How does a binder grip a surface that offers so little hydrophobic bulk? This site, on a winged helix DNA-binding domain-containing protein from Actinomycetes, spreads across helices, loops and a strand, and much of it consists of small, polar or acidic residues. A nanobody (VHH) that covers it must make up for the hydrogen bonds those polar groups would otherwise form with water.

The target sequence is: MSEHPTNGLNDVVHQRHRLGILTIAAESERVEFSYLREALDLTGGNLSRHITVLNEAGLLDIEKGYEGRRPRTWVSITETGRTALATEIAALRALVARHEPKQQPASS

The starting nanobody is: QLQLVESGGGLVQAGGSLRLSCTASGSANVLGWFRQGPGKEREFVAVIIIGSGTTYYVDSVKGRFTISRDNAKNTLYLQMNSLKSEDTAVYYCAARVAGKNGFHYWGKGTRVTVSS

All structures and binding outcomes here come from computed assessments of predicted interfaces, and none is measured. Numbering runs sequentially along each chain and follows no antibody scheme. Every replacement is made in the binder, on the best design so far, called the incumbent.

Is binding gained or reduced with L31->M, G51->S, N101->T and H104->K? Of these, only N101 has steady contacts, lying against target D61 and I62 and hydrogen-bonding to target N55 and the I62 backbone.

Predicted binding is greatly reduced, and the variant has no reliable placement on the target. Losing the asparagine's bonds is a plausible cause, though the replacements cannot be judged separately.

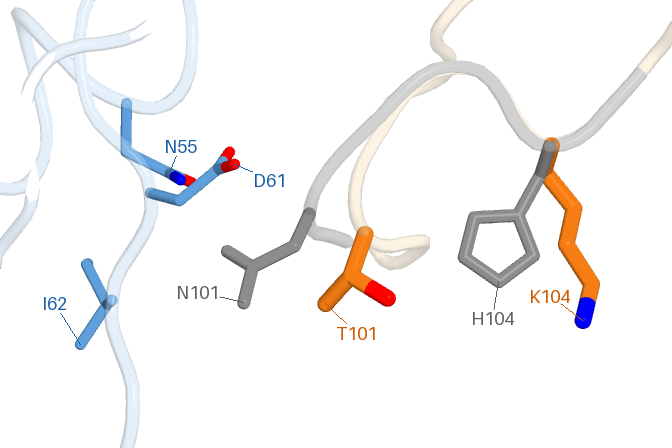
N101->T and H104->K are overlaid on the incumbent's pose, with old side chains gray, new ones orange, and target N55, D61 and I62 blue. Throughout, dashed lines are the polar contacts of just the one model drawn; the text counts only contacts that most of the models share.

Is the variant with V30->Y, V47->F, I49->F and Y56->I predicted to bind more strongly? V30 and I49 rest on target A57, and V47 grazes target T80. Y56 hydrogen-bonds to target N10 and leans on target T80 and A84.

No, it appears to bind far more weakly, and its docking is uncertain. Three new aromatic rings may crowd a surface that smaller side chains fit.

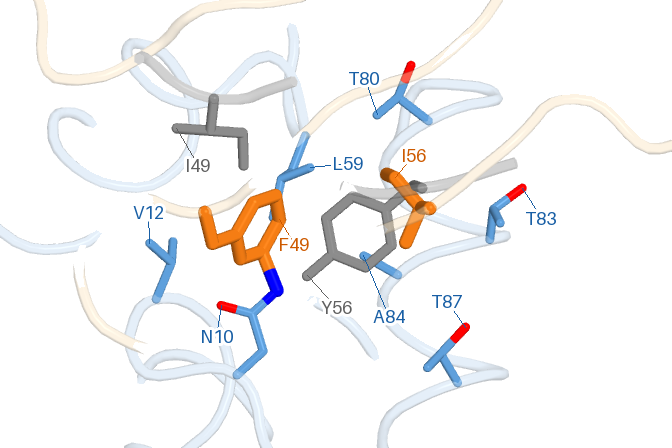
Y56->I and I49->F appear with target N10, L59, T80 and A84.

Could you tell me whether R96->N improves affinity? The arginine forms a salt bridge with target D61, lies against target G58, and hydrogen-bonds to the target backbone at N55 and L60.

No, predicted affinity drops steeply, leaving no dependable pose. This lone replacement shows that position 96 matters, probably because asparagine is too short to reach the same partners.

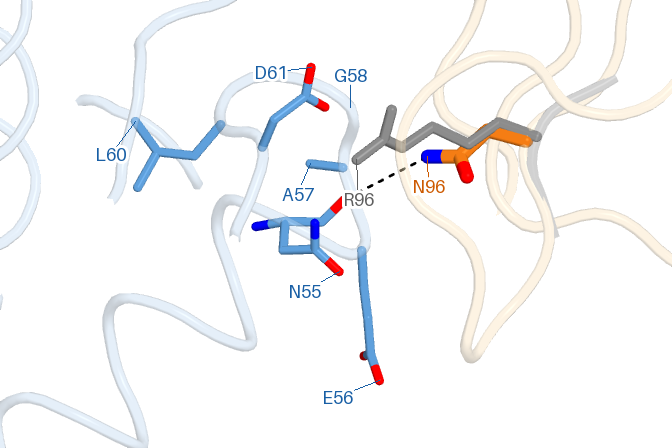
R96->N is shown with target N55, G58, L60 and D61.

Is binding gained or reduced with I49->L, T54->I, Y56->A and R96->T? I49 touches target A57, T54 and Y56 meet target N10, and R96 bonds to target N55, L60 and D61.

It is sharply reduced in the prediction, and no trustworthy complex emerges. Shortening both Y56 and R96 probably removes support from two parts of the interface at once.

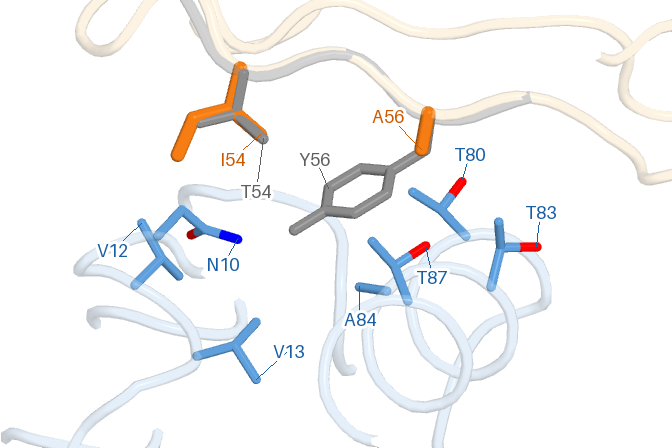
Y56->A and T54->I are overlaid on the incumbent's pose near target N10, V12, T80 and A84.

Is the N101->Y variant predicted to bind more strongly? It replaces only the asparagine that links target N55 to the target strand at D61 and I62.

No, it appears much weaker, and its contacts cannot be assigned with confidence. A large ring probably cannot reproduce the compact amide's hydrogen bonds beside the strand.

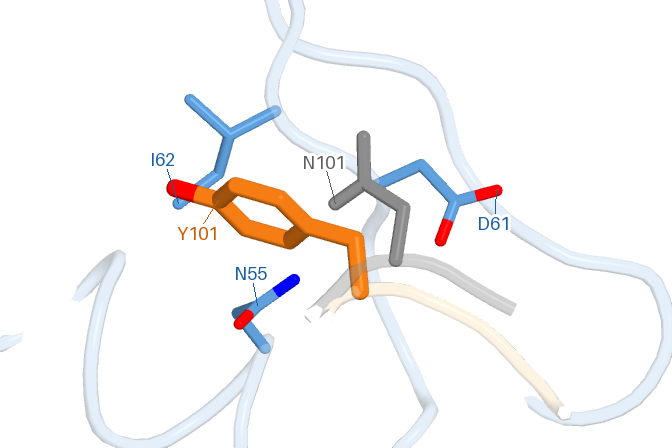
N101->Y is overlaid on the incumbent's pose beside target N55, D61 and I62.

Would you tell me whether K100->Q improves affinity? This lysine only brushes target N55.

No, predicted affinity is about steady, and the incumbent stays. The glutamine makes no lasting contact, and binder N101 loses its hydrogen bond to target N55, which suggests that this particular bond is dispensable.

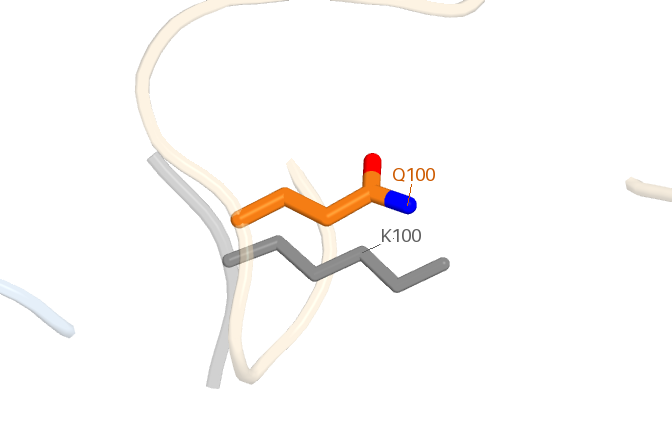
K100->Q is shown with no target residue close enough to draw.

Is binding gained or reduced with V47->K, Y56->A and G102->A? V47 skims target T80, Y56 spans target N10, T80 and A84, and the G102 backbone hydrogen-bonds to target D61.

Modelled binding is heavily reduced, with no convincing pose. A partly buried charge, the missing ring or a strained loop could each be responsible.

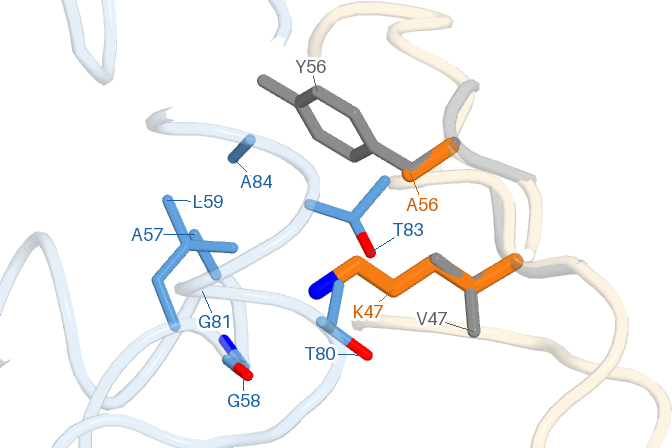
Y56->A and V47->K are overlaid on the incumbent's pose near target L59, T80, T83 and A84.

Is the variant with N29->S, R96->H and F103->Y predicted to bind more strongly? N29 grazes target E56, R96 holds the target backbone and target D61, and F103 has no steady partner.

Yes, it appears to bind more strongly, and all three replacements enter the incumbent. S29 hydrogen-bonds to the backbone of target E56, and Y103 brushes target T80. H96 keeps the contacts with target N55 and G58 but gives up L60 and the salt bridge.

Nearby, binder A98 settles against target E56, and the backbones of binder G99 and K100 bond to target N55 as N101 lets go of it. This closer fit of the loop may outweigh the lost charge pair, though no single replacement can take the credit.

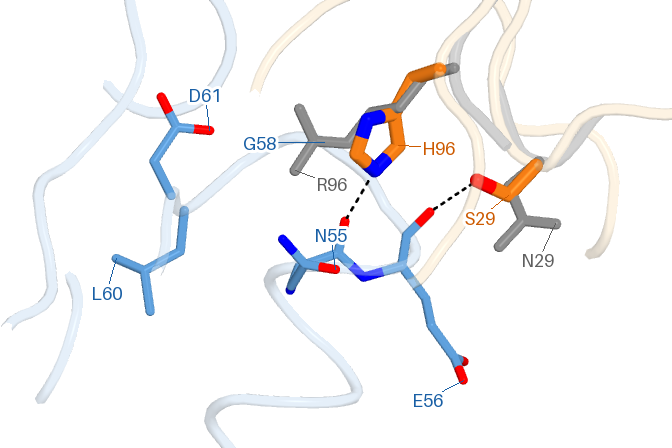
R96->H and N29->S appear with target N55, E56, G58, L60 and D61.

Could you say whether S29->K, Y56->D, H96->Y and Y103->L improve affinity? S29 and H96 bond to the target backbone, and Y103 skims target T80. Y56 bonds to target N10 and now rests on target T83, A84 and T87.

No, computed affinity falls a long way, and the binder finds no clear position. Likely reasons include disrupted backbone bonds and a carboxylate where a ring covered the target helix.

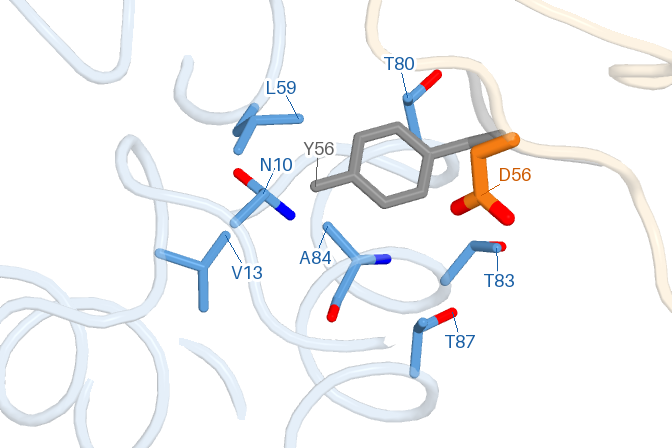
Y56->D is overlaid on the incumbent's pose near target N10, T83, A84 and T87.

Is binding gained or reduced with K100->Q, now that the lysine's backbone bonds to target N55?

Neither; predicted binding is essentially unchanged, so the incumbent stands. Glutamine keeps the same bond, as one might expect of a contact that does not use the side chain.

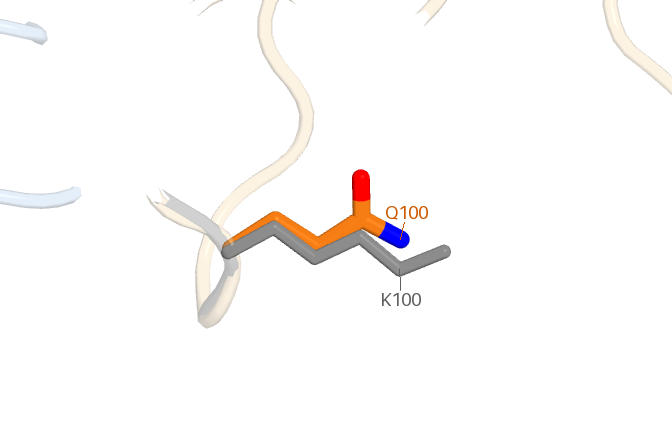
K100->Q appears without any target residue near enough to draw.

Is the variant with G51->K, S52->N, Y56->F and K100->Q predicted to bind more strongly? G51 and S52 lack steady contacts, Y56 bonds to target N10 while covering target T83, A84 and T87, and the K100 backbone holds target N55.

Yes, it appears stronger, and all four replacements are carried forward. K51 lightly touches target E56, N52 grazes target V12, and Q100 keeps the backbone bond. F56 loses the hydrogen bond but stays against target A84, while binder F44 and V47 close onto target T80. Removing the hydroxyl may let this hydrophobic face sit more snugly, but its effect is not isolated.

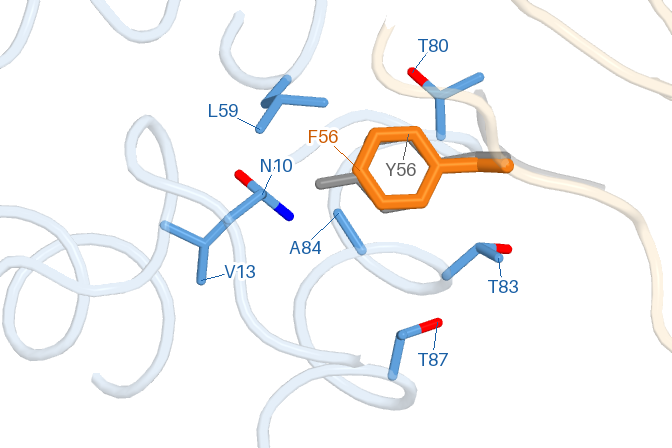
Y56->F is shown with target N10, T80, T83, A84 and T87.

May I ask whether S29->D, K51->I, A98->I and G102->P improve affinity? S29, A98 and, faintly, K51 meet target E56, while the G102 backbone bonds to target D61.

No, predicted affinity drops severely, and no pose can be trusted. Proline has no backbone NH and restricts the loop, while aspartate may repel target E56. Either could contribute to the loss.

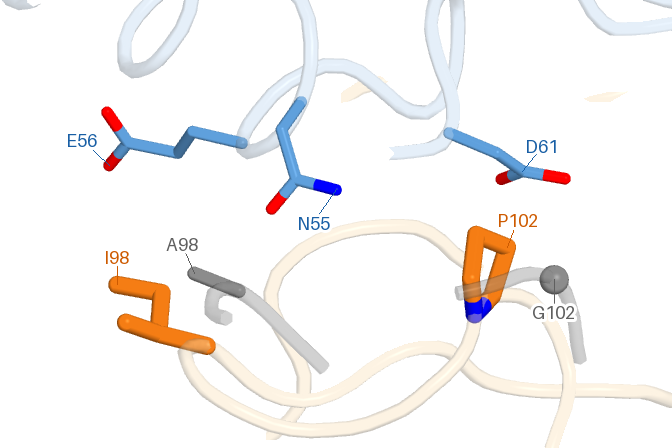
A98->I and G102->P are overlaid on the incumbent's pose beside target N55, E56 and D61.

Is binding gained or reduced with T54->R? The threonine lies against target N10.

Computed binding is greatly reduced. Yet the arginine still touches target N10 and adds a salt bridge to target D11, so the contacts do not explain the result.

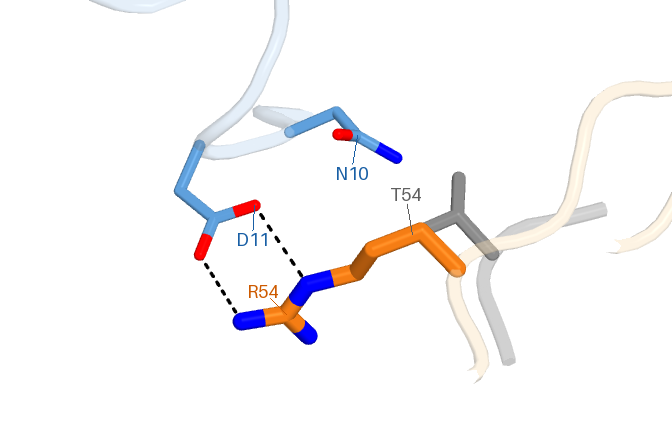
T54->R appears with target N10 and D11.

Is the H104->K variant predicted to bind more strongly? The histidine has no steady contact with the target.

Yes, it appears to bind more strongly, and it becomes the incumbent. The lysine has no steady partner either, and binder N101 stops resting against target I62 while keeping its backbone bond there. The contacts do not account for the gain, although longer-range attraction to this acidic site is one possibility.

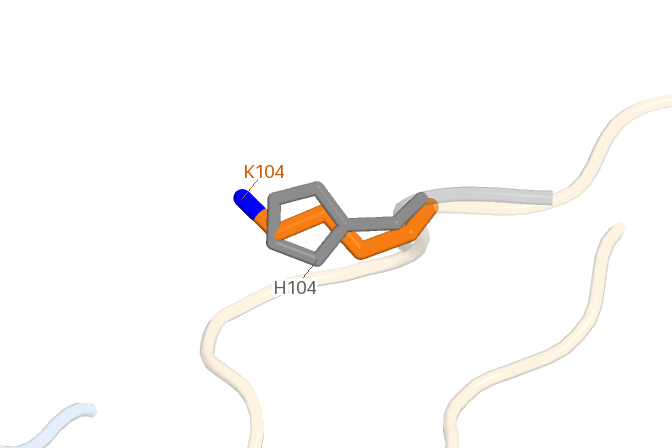
H104->K is shown with no target residue within drawing distance.

Could you tell me whether I49->L, H96->L and N101->E improve affinity? I49 rests on target A57, H96 engages target N55 and G58, and N101 meets target D61 and I62.

No, modelled affinity drops sharply, and the bound arrangement is unresolved. Leucine cannot supply histidine's hydrogen bond, and glutamate probably puts negative charge beside target D61.

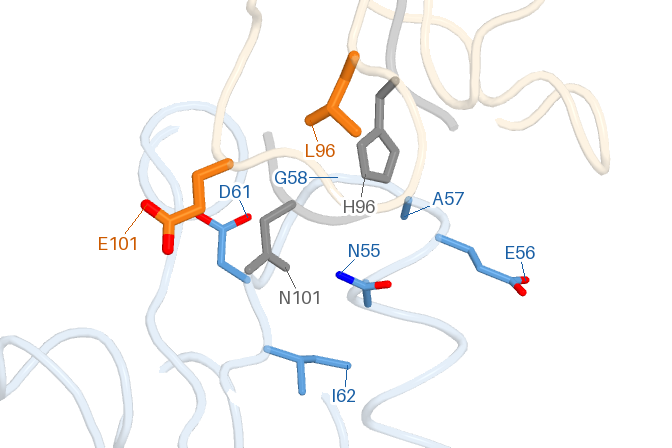
N101->E and H96->L appear with target N55, G58, D61 and I62.

Is binding gained or reduced with S29->D, N52->I and G102->L? S29 touches target E56 and bonds to its backbone, N52 skims target V12, and G102 bonds to target D61.

Predicted binding is far weaker, with no credible docking. Aspartate again lands near an acidic residue, and leucine may not fit where glycine approaches the strand.

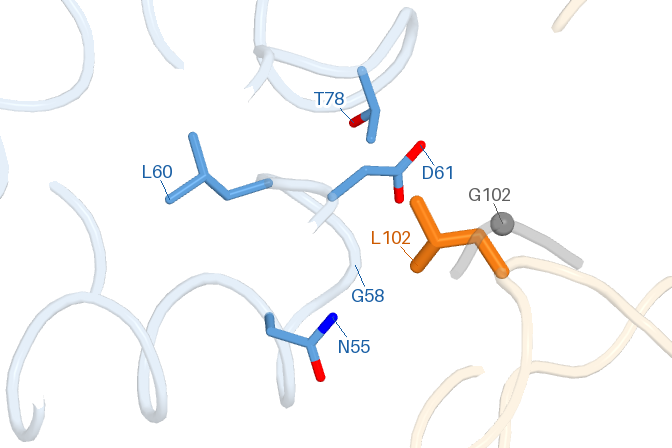
G102->L is overlaid on the incumbent's pose near target N55, G58, L60, D61 and T78.

Which design is best overall? It is the incumbent carrying N29->S, G51->K, S52->N, Y56->F, R96->H, K100->Q, F103->Y and H104->K. Its predicted binding is far better than the starting design's, though its interface is modelled with only moderate confidence.

Its sequence is: QLQLVESGGGLVQAGGSLRLSCTASGSASVLGWFRQGPGKEREFVAVIIIKNGTTFYVDSVKGRFTISRDNAKNTLYLQMNSLKSEDTAVYYCAAHVAGQNGYKYWGKGTRVTVSS

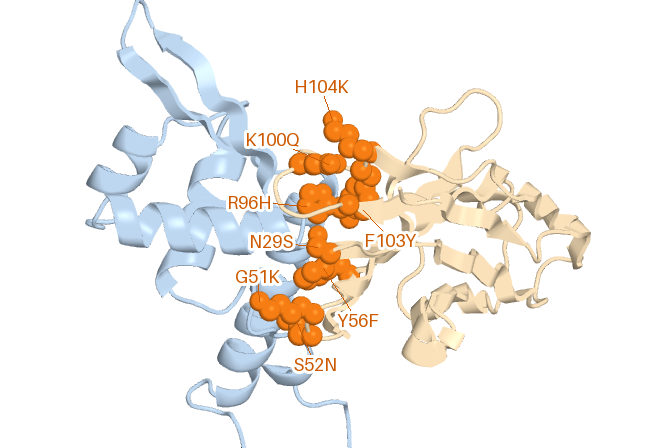
The whole final complex shows the target in pale blue, the binder in pale orange, and side chains that differ from the start as orange spheres.

What does this target want from a binder? The predictions favor close hydrogen bonding along the target from N55 to I62. Serine at binder position 29, histidine at 96 and asparagine at 101 bond to the target backbone, while the binder's own backbone at 99, 100 and 102 holds target N55 and D61. Position 100 accepts lysine or glutamine, and glycine looks safest at 102, although it is never replaced alone.

They also favor a hydrophobic face, with binder V30 and I49 on target A57, binder F44 and V47 around target T80, and an aromatic ring at binder position 56 over target A84. Away from the direct contacts, lysine is preferred to histidine at 104.

The clearest things to avoid in the binder are asparagine at 96, tyrosine at 101 and arginine at 54. With less certainty, since these replacements come in groups, the predictions also disfavor losing the ring at 56, enlarging the small hydrophobic residues, and placing acidic side chains near target E56 or D61.